Side-chain changes in a minibinder for a Nocardia WXG100 protein

Target, a WXG100 family type VII secretion target from Nocardia huaxiensis: MDLATVGKWNDTHLGSYVELLRARRRSLTEVLKTVKTKSELTGWTGAAGDSGRQRFTTLINSLTSDIAILDEVTRRWGDYPTQLAQIKKDHKDLLEFLSGHGATIDDSGQVAEPAPSNVNVDEIEQQAKAIILLADDIDNNAAATMRIVAEGTLI

Starting binder, 72 residues: HNEEKEARKFNRKRDKKLYDAFREWKALSEAAKKKGDEKKSKILNDVAQALLKSADISEEKLEKIEEAEKKD

The site ran along the target's helices, from W9, Y17 and W77 at one end, past L20, R24 and V31, to F56 and the loop residue W44 at the other. The binder laid two helices along it. All structures and outcomes here were computed, and none was measured.

From here on, residues belong to the binder unless marked as the target's. Each mutant was made from and compared with the template, the best design so far, and only an improvement was carried forward.

Mutant K40N came out higher in predicted affinity. In the second helix, lysine had rested against target W44. Asparagine touched target T42 as well, and neighboring K39 gained a hydrogen bond to the backbone of target L41. A shorter, uncharged residue may have fitted this loop more closely. The mutant became the template.

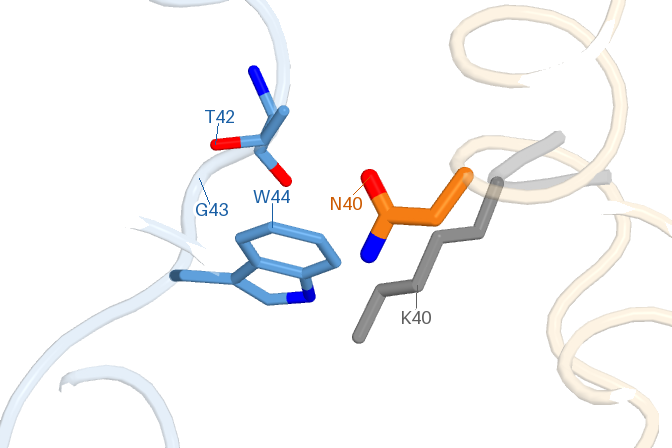
K40N beside target T42, G43 and W44, with the old side chain gray, the new one orange and target residues blue. These views use one predicted model apiece and draw its polar contacts as dashes; a bond that most other predictions lack is treated as absent in the text.

Next to the template, the H1S and E4Q mutant was predicted to bind about equally well. Serine gave up histidine's contacts with target M1, T5 and W9, while glutamine only grazed target Y17, where glutamate had packed. These N-terminal contacts seemed dispensable.

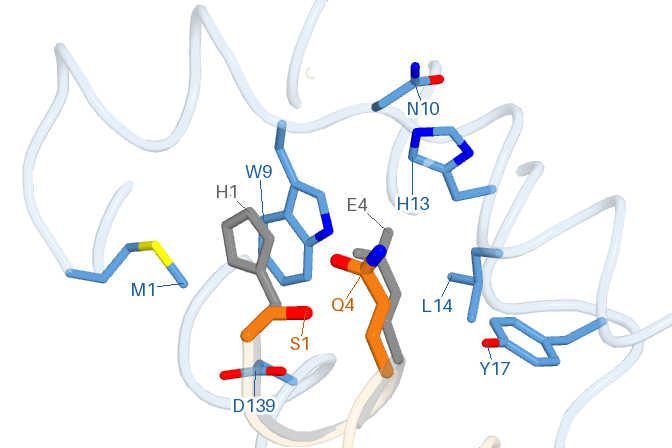
H1S and E4Q near target M1, W9, Y17 and D139.

E6L was unfavorable for predicted binding. In the first helix, leucine still lay against target M146 and R147, but lost glutamate's salt bridge to that arginine and its contact with target A143. H1 and N2 also lost contacts. The negative charge probably mattered here.

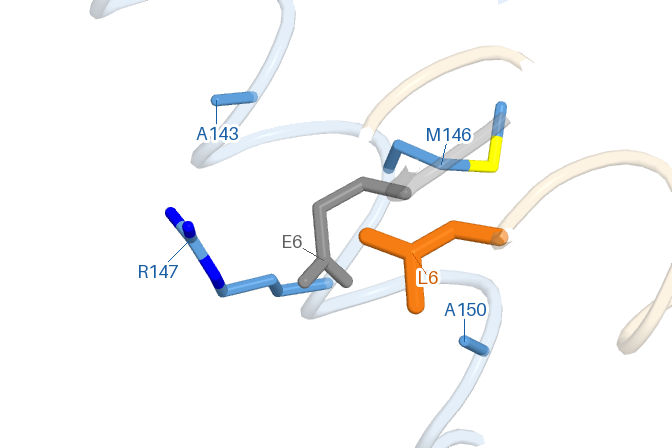
E6L beside target A143, M146 and R147.

With K13L and I65M included, the binder was expected to track the template closely. Position 13 went from no steady contact to merely brushing target A150. Methionine met target S16, Y17 and L20 just as isoleucine had, so either hydrophobic residue apparently served.

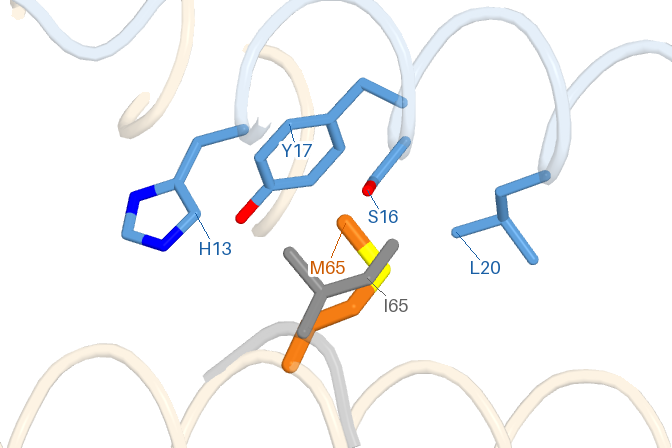
I65M beside target S16, Y17 and L20.

Set against the template, N11F roughly matched it in modelled binding. Asparagine had hydrogen-bonded to target R24 and touched target L20, whereas phenylalanine lay across target Y17, L20 and L21. Added nonpolar contact may have offset the lost hydrogen bonding.

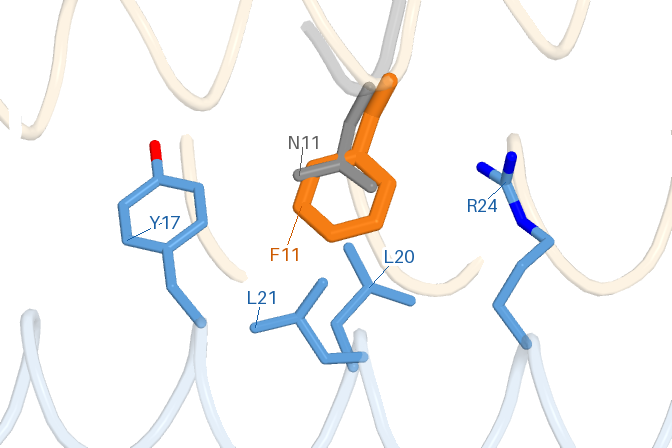
N11F among target Y17, L20, L21 and R24.

The E3Q and A21Y mutant came out about level in predicted affinity. Glutamine removed a negative charge near target D139 but lost the hydrogen bond to target W9. Alanine 21 had only brushed target I155, while tyrosine reached target L59 and hydrogen-bonded to target S62. New contacts did not guarantee a net gain.

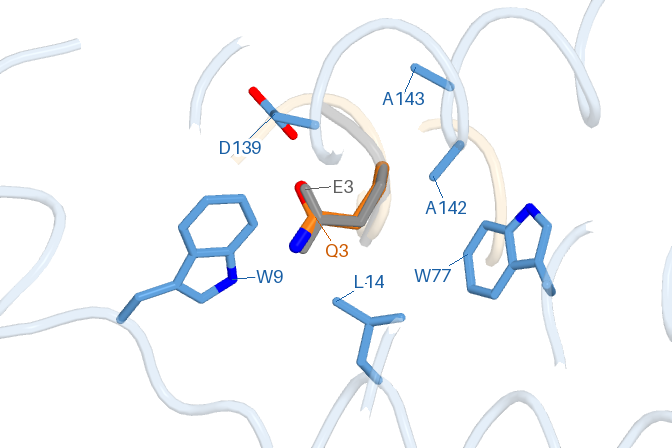
E3Q among target W9, L14, W77 and D139.

Compared with the template, the N40W mutant was predicted to bind worse. Tryptophan kept target T42 and W44 and reached target G52 and F56. However, K39 and I43 lost hold of target L41, and L44 parted from target W44. The bulky ring probably displaced its neighbors.

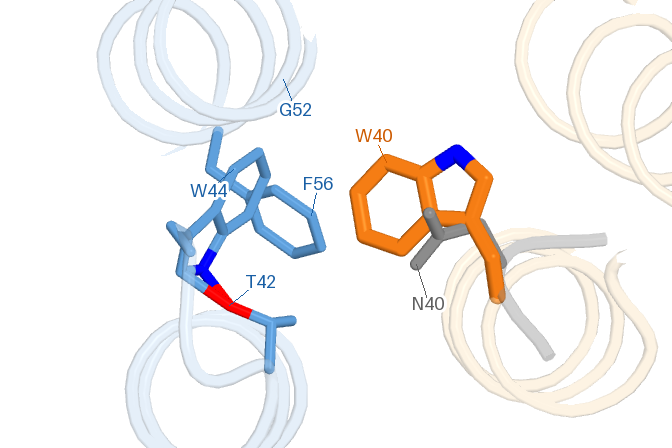
N40W among target T42, W44, G52 and F56.

L18N with I65V was unfavorable for computed binding. Leucine had packed against target L28 and I155, but asparagine only skimmed the surface. Valine lost isoleucine's contacts with target S16, Y17 and L20. Both helices gave up hydrophobic contact, so neither change could be blamed alone.

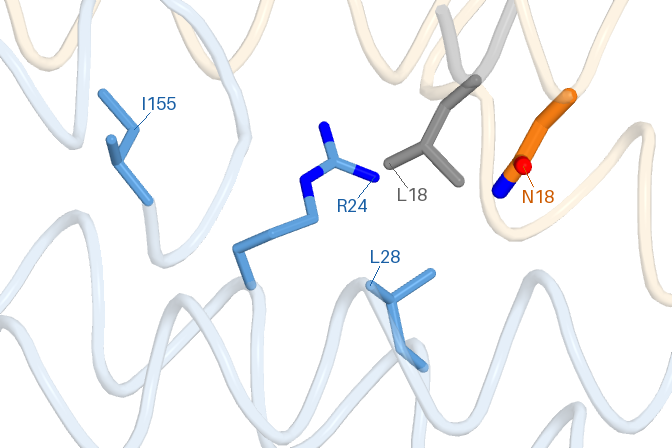
L18N near target R24, L28 and I155.

With L18I and V47F included, the binder was expected to fall far below the template. No reliable bound arrangement emerged, so the new contacts were unknown. V47 had nestled among target V35, K38 and F56, where phenylalanine may have been too large, though altered branching at position 18 could also have contributed.

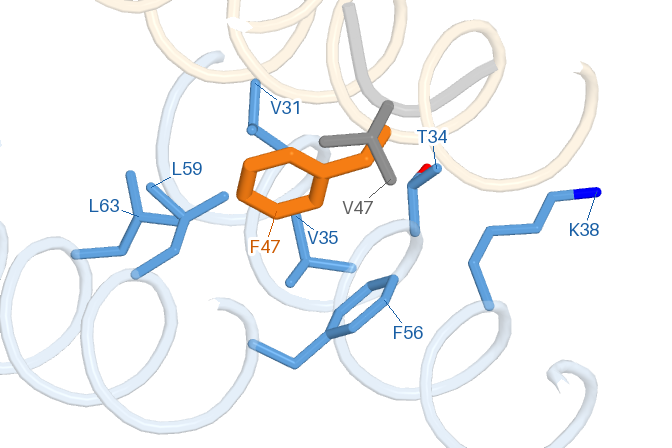
V47F laid onto the earlier design's pose, near target V31, V35, K38 and F56.

Set against the template, E6W with D46E underperformed in modelled binding. Glutamate 46 preserved the salt bridge to target K38. Tryptophan 6 touched target M146, R147 and A150 but, like leucine earlier, could not pair with the arginine's charge, the likelier cause of the decline.

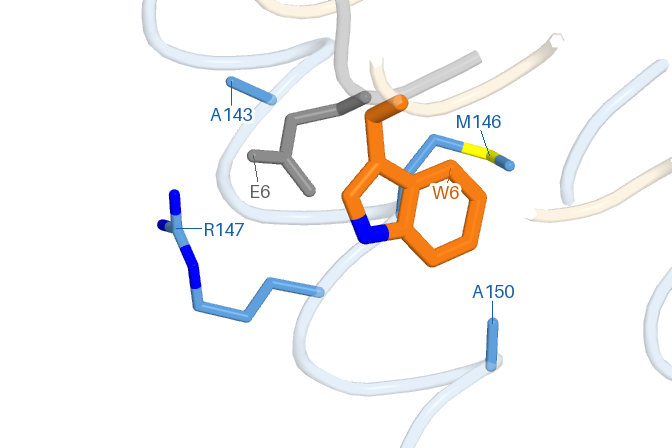
E6W beside target M146, R147 and A150.

The E4D and D46H mutant came out lower in predicted affinity. Aspartate 4 kept the contact with target Y17, while histidine 46 replaced the salt bridge to target K38 with a hydrogen bond. Losing that charge pair was a plausible cause, although the change was not tested alone.

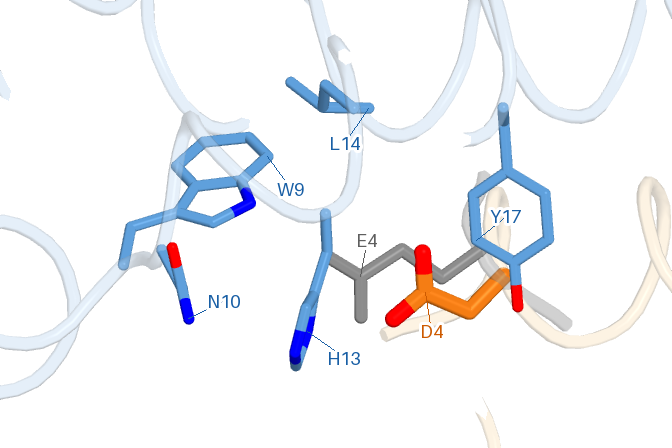
E4D near target W9, H13 and Y17.

Next to the template, the H1S and S58I mutant bound about as well in the prediction. Serine 1 again shed histidine's packing. Isoleucine 58 settled against target A23, R24 and S27, where serine had made only glancing contact, but A50 lost target V31. Gains and losses may have cancelled.

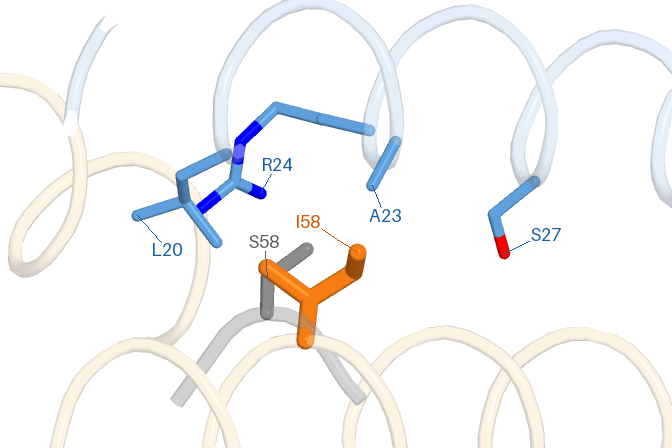
S58I beside target L20, A23, R24 and S27.

R14K was neutral for predicted binding. Arginine had hydrogen-bonded to the backbone of target A150. Lysine instead formed a salt bridge with target D66 and touched target R24, while keeping target L154. Either positive residue apparently found a partner.

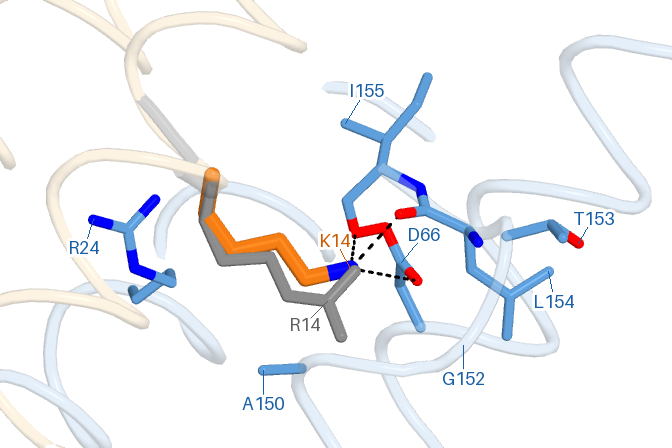
R14K among target R24, D66, A150 and L154.

With E24V and I65V included, the binder was expected to underperform the template. Valine 24 lost the salt bridge to target R55, and valine 65 again made no steady contact. Both mutants containing I65V fared worse, suggesting that valine was too short, but each carried another potentially costly change.

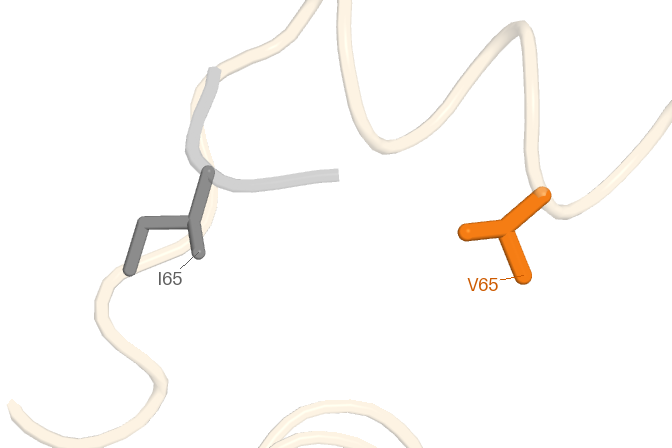
I65V with the old binder laid onto the new pose and no target residue close enough to draw.

Set against the template, E3S with E4T outperformed it in modelled binding. Glutamate 3 had held its negative charge close to target D139. Serine gave up target W9, stayed against target W77 and added a hydrogen bond to that aspartate. Threonine 4 kept the contact with target Y17. Replacing repulsion with a hydrogen bond may explain the gain, since glutamine had removed the charge without evident benefit, but neither change was isolated. This mutant became the template.

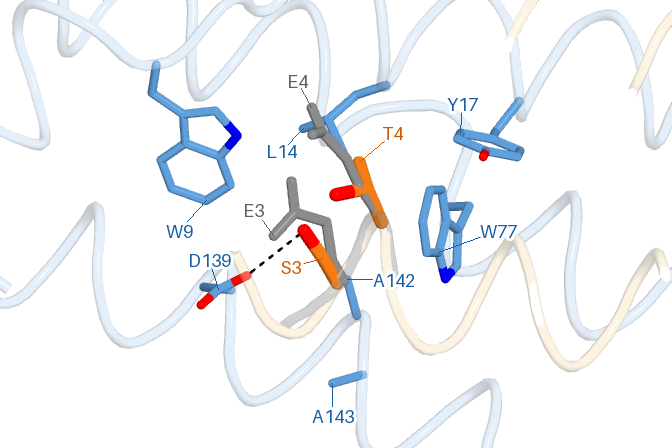
E3S and E4T near target W9, Y17, W77 and D139.

The K39L and S58N mutant came out essentially flat in predicted affinity. Leucine lost the hydrogen bond to the backbone of target L41, while asparagine leaned on target R24 more than serine had. Either the effects balanced or both were small.

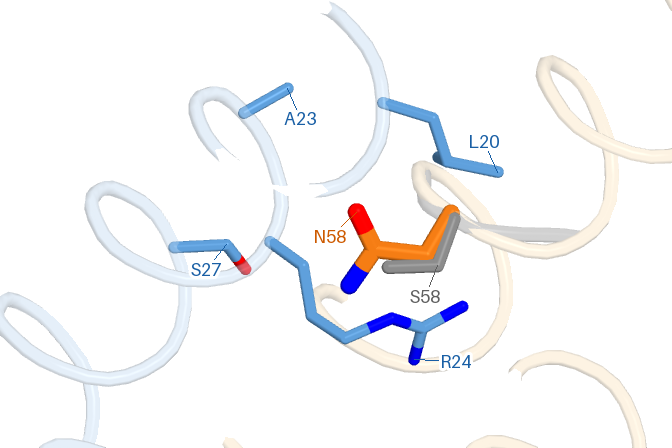
S58N beside target L20, A23, R24 and S27.

Compared with the template, the A50S mutant was predicted to bind about equally well. Alanine had touched target V31 and T34, and serine kept only the latter. A small polar residue seemed tolerable here.

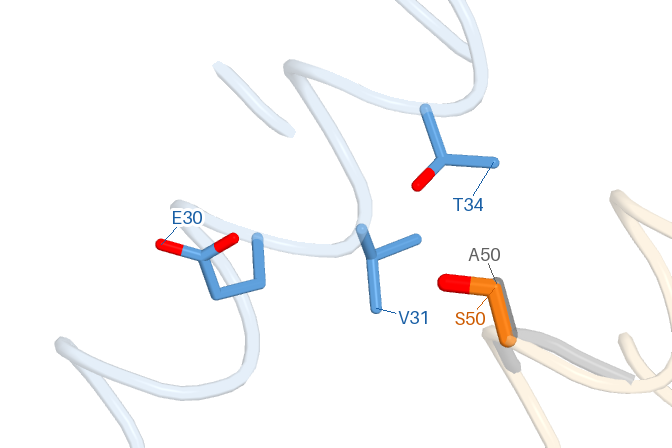
A50S near target E30, V31 and T34.

The best design combined E3S, E4T and K40N. It had a confidently modelled interface and was predicted to bind far better than the start.

Final binder: HNSTKEARKFNRKRDKKLYDAFREWKALSEAAKKKGDEKNSKILNDVAQALLKSADISEEKLEKIEEAEKKD

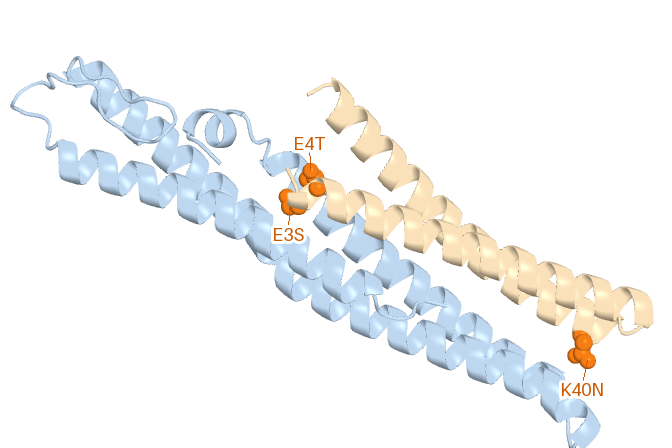
The final complex, with the target pale blue, the binder pale orange and side chains that differ from the start as orange spheres.

Overall, the predictions favored a hydrophobic strip bordered by complementary charges. F10 sat among target L21, L70 and M146, and L18 met target L28. W25, L44 and V47 gathered around target F56, while I65 covered target Y17 and L20. Acidic residues at 6, 24 and 46 paired with target R147, R55 and K38, respectively, with the clearest evidence for E6. F10, W25 and L44 were never changed, so their importance rested on contacts alone.

The predictions also favored compact, uncharged polar residues near the ends of the site: asparagine at 40, and serine at 3 together with threonine at 4. Position 65 accepted isoleucine or methionine, and positions 1, 11, 14, 50 and 58 tolerated the changes tried. The things to avoid were removing those acidic partners, placing tryptophan at 40 and, on the evidence of paired changes only, replacing L18, shortening I65 or putting a large ring at 47.